Sequence changes in a nanobody against archaeal elongation factor 1-beta

The target was archaeal elongation factor 1-beta, a nucleotide exchange factor in protein synthesis. The site on it consisted mainly of beta strands, together with adjoining loops and the two ends of the chain.

Target sequence: MAKAIITFKLMPESPDVDLTPIKEQAEVIAKKHGAIGAMQVKEEPIAFGLKAVLVLVMYQVEGSDFDAIAGEMGQIAGVQSSEVSKMDLALG

Starting binder, a 116-residue nanobody (VHH): QLQLVESGGGLVQAGGSMRLSCAASGSISDYWMGWHRQAPGKQRELVAAIDDLGSLYDDSVKGRFTISRDNTKNTVYLQMNSLKVEDTAVYYCARLAEGEGGPPYWGQGTQVTVSS

Modelled complex:
Amino acid sequence: MAKAIITFKLMPESPDVDLTPIKEQAEVIAKKHGAIGAMQVKEEPIAFGLKAVLVLVMYQVEGSDFDAIAGEMGQIAGVQSSEVSKMDLALG
Amino acid sequence: QLQLVESGGGLVQAGGSMRLSCAASGSISDYWMGWHRQAPGKQRELVAAIDDLGSLYDDSVKGRFTISRDNTKNTVYLQMNSLKVEDTAVYYCARLAEGEGGPPYWGQGTQVTVSS
């Protein structure tokens, strides 16, 4: 079965937003949608104290709607935007 | 065109260890690089992947396999420990396809055979 590696990029509303609950809720959402194995959740400095939350996840391609998963993550309190920032297919 | 050459495969007893290498003819920075395997009669499957930010593993190899890379040598490694007979496969290195950017680049593969 084909697998993909998806990077979700979550932008907080301001540099003052606590990222810990965002990271925890993003991990829960990713796992709910069938994340394979352990995922990685990281902070990426952007500018002026603002940091993005990156969620690196392996999924099976079939039956997944990655833009919809990103959309659900975008509803997390304190998140300004959420998108699939990178998608890499394991099999072409 | 990027070329990938795997090495390090061979015969090993169950419980043993083996390290695979994948030499790339060009830069691997900014890409997901993956190790895939294809067992007899099965589809090729991704087992480990790495980029600049981190590494991900399929559940079947988690805790036993470690993917790593050396960007200065454009080389990706797969350290395989606690090998099982079911790990027997041809192992392929790949640069994963980015979005709709065409098919992955594949190496020719290296055989790993785990005997009981």
């Amino acid at each position: 079965m084909a697998k993909a590696i998806i990077t979700f990029k979550l932008m907080p509303e301001s540099p003052d937003v606590d990222l810990t609950p965002i990271k925890e809720q993003a991990e829960v959402i990713a796992k709910k949608h069938g994340a394979i194995g352990a995922m990685q959740v990281k902070e990426e400095p952007i500018a002026f104290g603002l940091k993005a939350v990156l969620v690196l996840v392996m999924y099976q391609v079939e039956g997944s709607d990655f833009d919809a998963i990103a959309g659900e993550m975008g509803q997390i309190a304190g998140v300004q935007s959420s998108e699939v920032s990178k998608m890499d297919l394991a099999l072409g | 065109q990027l070329q990938l050459v795997e090495s390090g495969g061979g015969l090993v007893q169950a419980g043993g260890s083996m390290r695979l290498s994948c030499a790339a003819s060009g830069s691997i920075s900014d890409y997901w690089m993956g190790w895939h395997r294809q067992a007899p009669g099965k589809q090729r499957e991704l087992v480990a992947a790495i980029d600049d930010l981190g590494s991900l593993y399929d559940d079947s190899v988690k805790g036993r396999f470690t993917i790593s890379r050396d960007n200065t040598k454009n080389t990706v490694y797969l350290q395989m420990n606690s090998l099982k007979v079911e790990d027997t496969a041809v192992y392929y290195c790949a640069r994963l396809a980015e979005g709709e950017g065409g098919p992955p680049y594949w190496g020719q593969g290296t055989q790993v055979t785990v005997s009981s």

All structures were computed, and every effect reported here rests on a prediction of the interface, not on a measurement. Residues are numbered sequentially along each chain, without an antibody numbering scheme, and CDR1 to CDR3 are the binder's variable loops. Each variant was made from the running best, initially the starting binder, and its changes were carried forward only where stated.

(1) The A49→V/G99→F variant, modelled in complex with the target, was seemingly no different as a binder from the running best. In CDR2, valine packed against target I5, which alanine had only grazed. In CDR3, phenylalanine kept the backbone hydrogen bond to target M87 and added packing against target V61, M87 and L89. Losses elsewhere may have offset these gains: binder Q43 and L46 gave up hydrogen bonds to target M1 and K3, respectively, and binder L56 no longer rested on target I5.

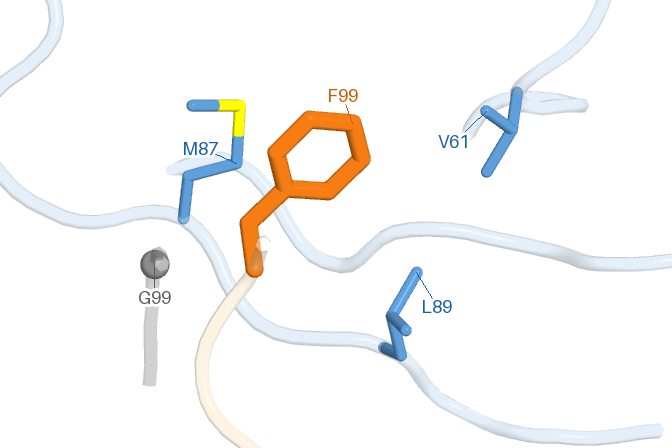
G99→F beside target V61, M87 and L89, with the old residue in gray, the new side chain in orange and target residues in blue. In every panel, a dashed line is a polar contact in that particular model; a bond that most other predictions lack is treated as absent in the text.

(2) After E100→Y, the binder was predicted to hold the target about as tightly as the running best did. This CDR3 glutamate had made no consistent contact, whereas tyrosine lay against target M87 and L89. Covering more of this hydrophobic patch was apparently not enough to help.

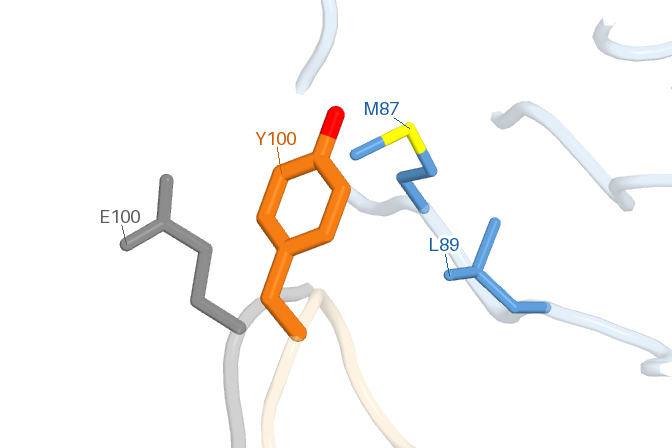
E100→Y with target M87 and L89.

(3) Applied to the running best, Y31→D/L53→Y was predicted to disfavor binding. Binder Y31 in CDR1 had brushed target K86, and the backbone of binder L53 in CDR2 had hydrogen-bonded to target K42. The variant could not be placed reliably on the target, so there was no evidence that aspartate paired with the nearby lysine, and neither change could be singled out.

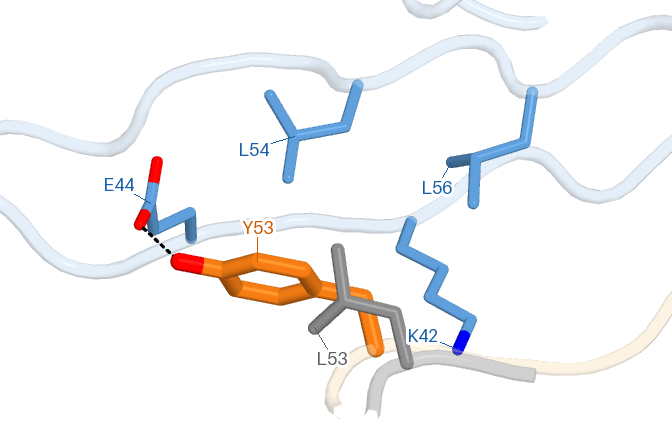
L53→Y with target K42, E44, L54 and L56.

(4) Y31→F/L56→R was evaluated, and this binder was predicted to bind far more weakly than the running best. Binder L56 in CDR2 had nestled among target I5, M39, L56, V57 and M58. No dependable arrangement emerged for the variant. Putting a charge into that hydrophobic cluster seemed a likelier cause than removing a hydroxyl from the peripheral binder Y31, although the changes were not separated.

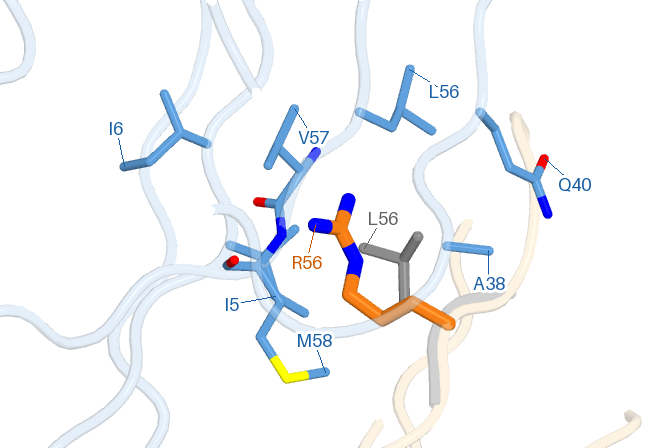
L56→R laid onto the earlier design's pose, with target I5, I6, A38, Q40, L56, V57 and M58.

(5) Modelled with the target, the Y31→A/G54→D variant appeared to be a weaker binder than the running best. Binder Y31 had lightly contacted target K86, and G54 in CDR2 had skimmed target Q40, K42 and L56. The new contacts were uncertain. Aspartate may have crowded the site or strained a loop suited to glycine, but loss of the tyrosine ring could also have mattered.

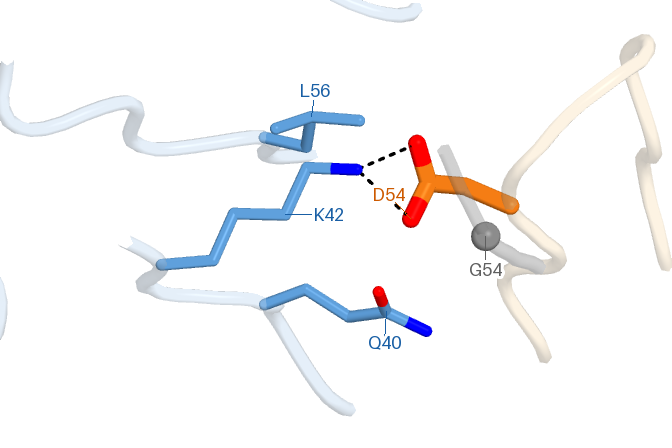
G54→D with target Q40, K42 and L56.

(6) After Y57→R, the binder was expected to hold the target more loosely than the running best did. This CDR2 tyrosine had made only glancing contact with target I36, G37 and M58, and the variant's position on the target was unresolved. Such light contacts did not explain the loss.

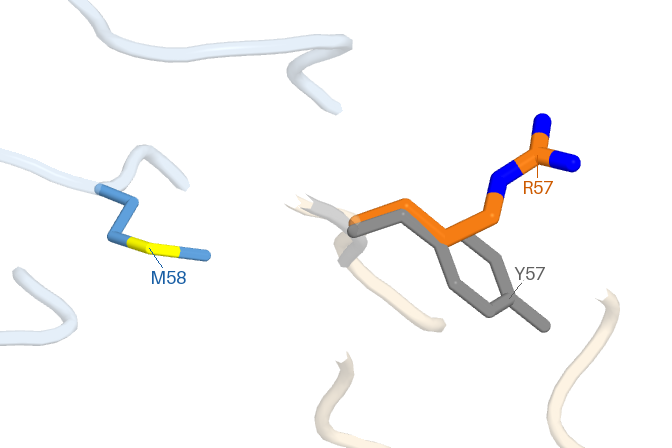
Y57→R with target M58.

(7) Introduced into the running best, L53→I/S55→A disfavored binding in the prediction. These CDR2 residues had made backbone hydrogen bonds to target K42 and Q40, respectively. The new residues could in principle do the same, but the modelled complex was too uncertain to tell. Isoleucine's branching near the backbone or the missing serine hydroxyl may have altered the loop's shape.

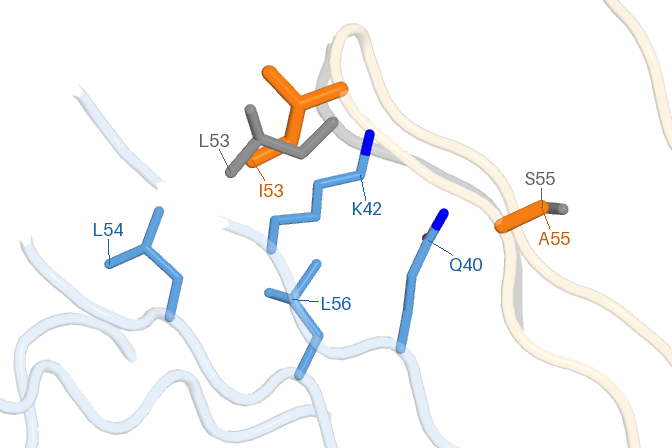
L53→I/S55→A with target Q40, K42, L54 and L56.

(8) On evaluation, D58→Q gave a binder computed to bind more weakly than the running best. Binder D58 in CDR2 had formed a salt bridge with target K3, and no trustworthy placement was found after the change. Glutamine is longer and uncharged, which suggested that a well-positioned carboxylate beside this lysine mattered.

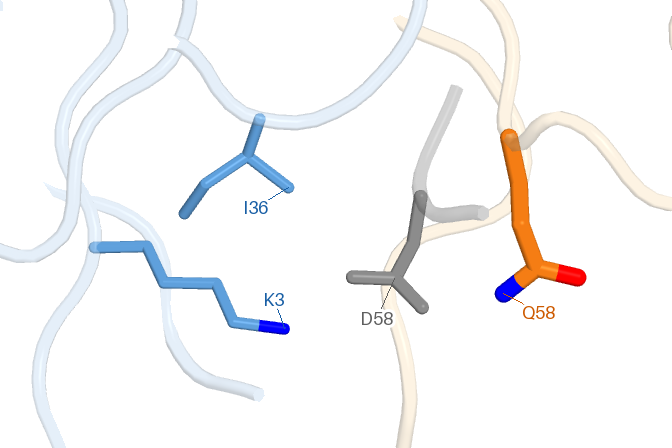
D58→Q with target K3 and I36.

(9) The Y57→A variant, modelled in the complex, was seemingly a weaker binder than the running best. It removed the ring that had skirted target I36, G37 and M58, and its own contacts could not be established. Since both arginine and alanine fared poorly here, the tyrosine may have supported the conformation of CDR2 despite its small part in direct contact.

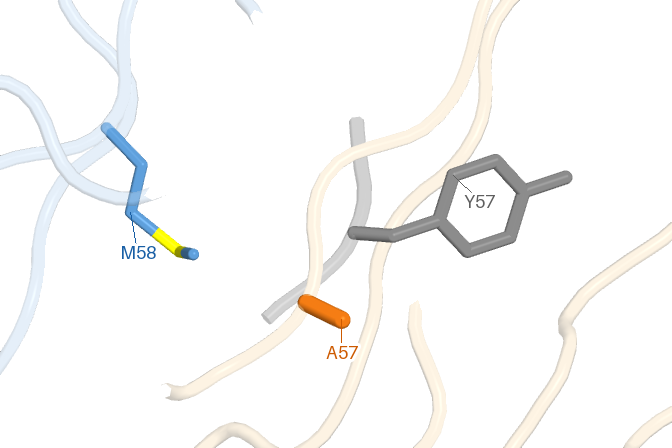
Y57→A with target M58.

(10) After D51→N, the binder was predicted to hold the target more tightly than the running best did. This CDR2 position only grazed target L56 both before and after, and binder D30 lost a backbone hydrogen bond to target K86, so the contacts did not account for the gain. A neutral amide may have been easier to bury beside the leucine than a charged carboxylate. The change was carried forward.

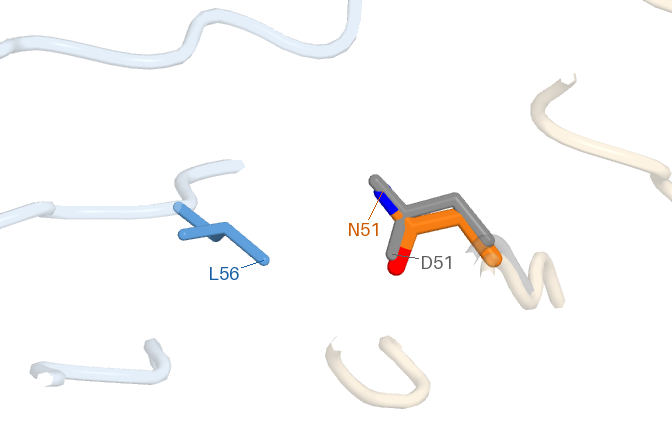
D51→N with target L56.

(11) Applied to the new running best, L53→M/D58→E was predicted to disfavor binding strongly. Binder L53 had by now been resting against target L56, while binder D58 had paired with target K3 and packed against target I36. The variant yielded no reliable complex. Both changes preserved chemical character but lengthened the side chain, suggesting that shape and reach mattered at one or both positions.

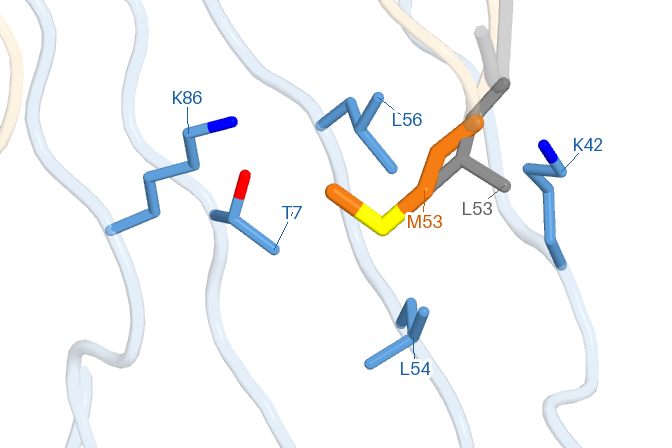
L53→M with target T7, K42, L54, L56 and K86.

(12) W32→H was evaluated, and its predicted binding was weaker than that of the running best. The CDR1 tryptophan had packed against target I5, L56 and D88. Histidine stayed against target I5 and D88 and hydrogen-bonded to the latter, but no longer reached target L56. Elsewhere, binder L53 gained packing with target L54, and binder L96 lost it with target I5. The new hydrogen bond was evidently insufficient to improve the design.

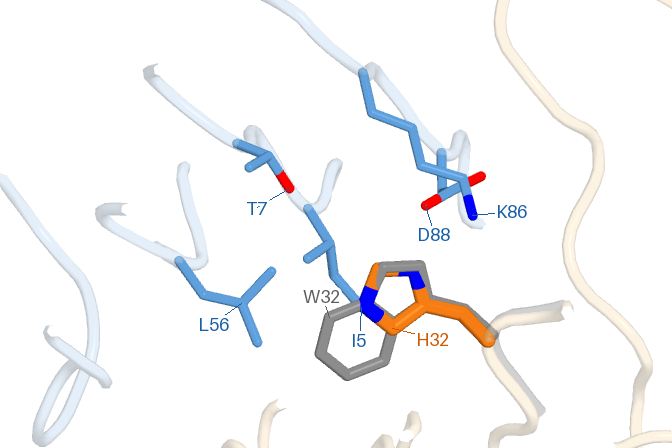
W32→H with target I5, T7, L56, K86 and D88.

(13) In the modelled complex, the W32→H/L96→N variant seemed a far weaker binder than the running best. Binder W32 had covered target I5, L56 and D88, and L96 in CDR3 had lain against target I5 and A90. The replacements' contacts were unresolved. The loss exceeded that from histidine alone, implying a further cost from placing a polar amide on this nonpolar surface.

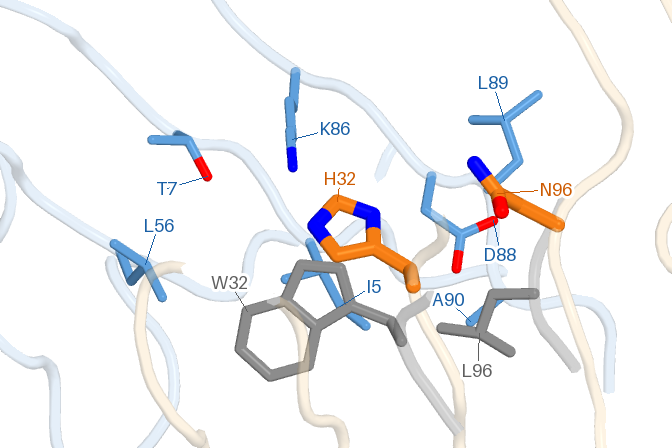
W32→H/L96→N with target I5, T7, L56, K86, D88, L89 and A90.

(14) After L56→W/E98→I, the binder's computed hold on the target was far looser than that of the running best. Binder L56 had occupied the hydrophobic cluster, and E98 in CDR3 had leaned on target K86. The variant had no well-defined placement. Tryptophan was plausibly too bulky for the cluster, though removing an acidic residue beside the lysine may have contributed.

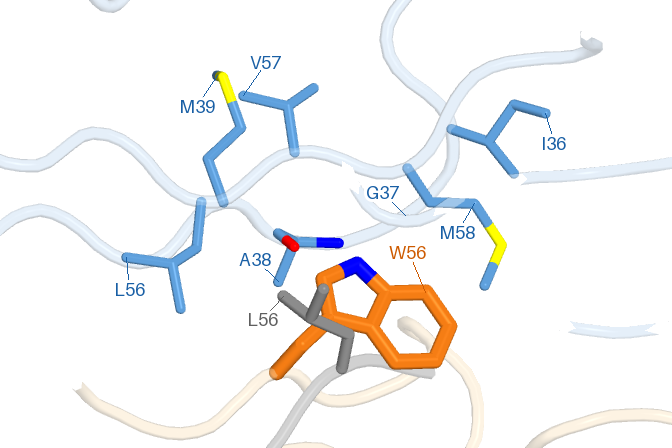
L56→W with target I36, G37, A38, M39, L56, V57 and M58.

(15) Applied to the running best, D30→G/W32→N was predicted to favor binding. In CDR1, D30 had lacked a stable contact, and glycine lightly touched target K86. Asparagine kept tryptophan's packing with target I5 and D88 and hydrogen-bonded to the latter, but left target L56. Binder A49, N51 and L53 gained packing with target I5, L56 and L54, respectively, while binder E45 lost a salt bridge to target K3 and binder L96 came away from target I5. A compact residue at position 32 may have let CDR2 settle closer, or glycine may have relaxed CDR1. Histidine had made similar contacts and fared worse, so the hydrogen bond alone was no explanation. Neither change was isolated, and both were carried forward.

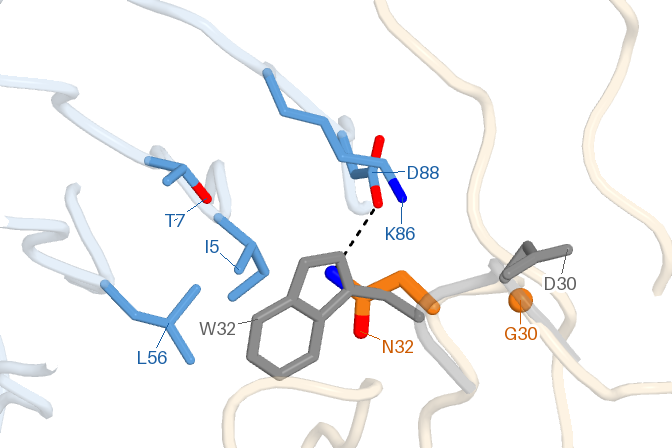
D30→G/W32→N with target I5, T7, L56, K86 and D88.

(16) L56→V was evaluated, and this binder was expected to bind far more weakly than the new running best. The leucine had still been seated among target I5, M39, L56, V57 and M58, whereas the variant could not be positioned with confidence. Valine is also hydrophobic but shorter, and probably could not fill the same space.

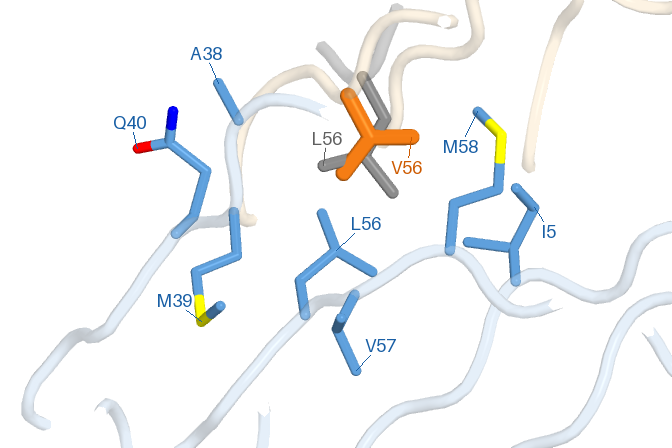
L56→V with target I5, A38, M39, Q40, L56, V57 and M58.

(17) The L56→I variant, modelled with the target, was seemingly a far weaker binder than the running best. Its fit in the same cluster could not be determined. Isoleucine matches leucine in size and is similarly hydrophobic, but branches closer to the backbone, so the result pointed to a need for leucine's particular shape.

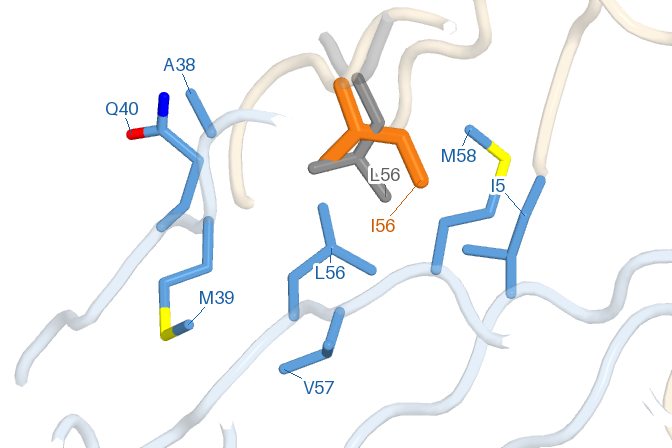
L56→I with target I5, A38, M39, Q40, L56, V57 and M58.

(18) After N32→W/G99→W, the binder was predicted to hold the target far more loosely than the running best did. Binder W32 regained target L56 and kept the contacts with target I5 and D88. Binder W99 retained glycine's backbone hydrogen bond and spread across target A4, V61, F66, M87 and L89. Binder L53 recovered its backbone hydrogen bond to target K42, but framework L46 lost its hydrogen bond to target K3 and its packing with target K3 and A90. One or both large rings may have shifted the framework away from the target, at a cost that the added packing did not repay.

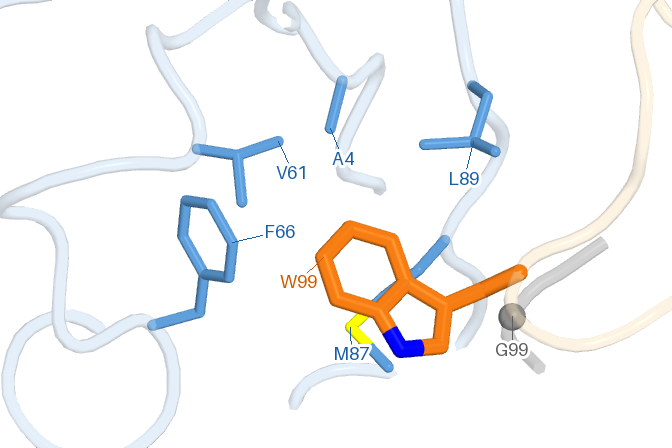
G99→W with target A4, V61, F66, M87 and L89.

(19) Introduced into the running best, L96→K strongly disfavored predicted binding. This CDR3 leucine had packed against target D88 and A90. Lysine could in principle pair with that aspartate, but no credible complex supported such a pairing. As with asparagine at this position, the loss of nonpolar packing was a plausible cause.

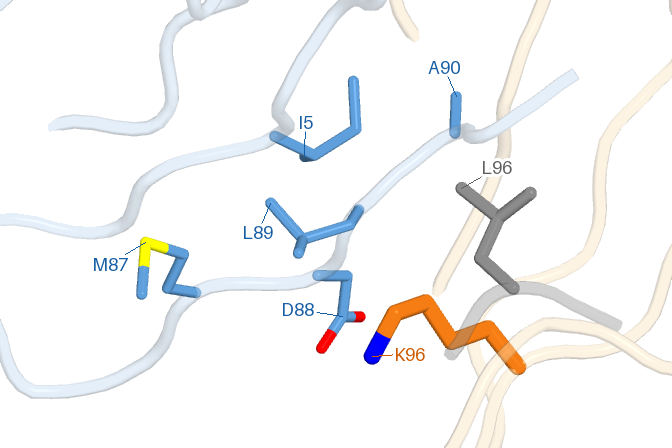
L96→K laid onto the earlier design's pose, with target I5, M87, D88, L89 and A90.

The best design overall was variant 15, which carried D30→G/W32→N/D51→N. It was predicted to bind far better than the starting binder, and its interface was modelled with moderate confidence.

Final sequence: QLQLVESGGGLVQAGGSMRLSCAASGSISGYNMGWHRQAPGKQRELVAAINDLGSLYDDSVKGRFTISRDNTKNTVYLQMNSLKVEDTAVYYCARLAEGEGGPPYWGQGTQVTVSS

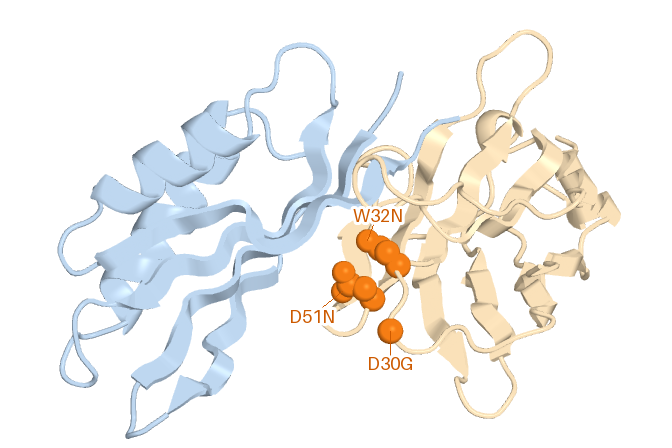
The whole final complex, with the target in pale blue, the binder in pale orange and the side chains that differ from the start as orange spheres.

Against this target, the predictions favored a closely fitted CDR2. Its central feature was leucine at binder position 56, set among target I5, M39, L56, V57 and M58, where even valine and isoleucine were poor substitutes. They also favored aspartate at binder position 58 opposite target K3, tyrosine at 57, and neutral asparagine over aspartate at 51. Binder L53, G54 and S55 were best retained, although each was changed only alongside another residue. In CDR1, the favored combination was G30 with a small, polar N32 that hydrogen-bonded to target D88.

In CDR3, the predictions favored nonpolar L96 against target D88 and A90. The best model also kept backbone hydrogen bonds from binder A97 and G99 to target L89 and M87, and placed framework L46 against target K3, M58 and A90. The predictions argued against polar or charged residues at binder position 96, any of the tested departures from leucine at 56, and loss of the charge at 58. Aromatic rings at binder positions 99 or 100 added contacts, but no variant containing one improved predicted binding.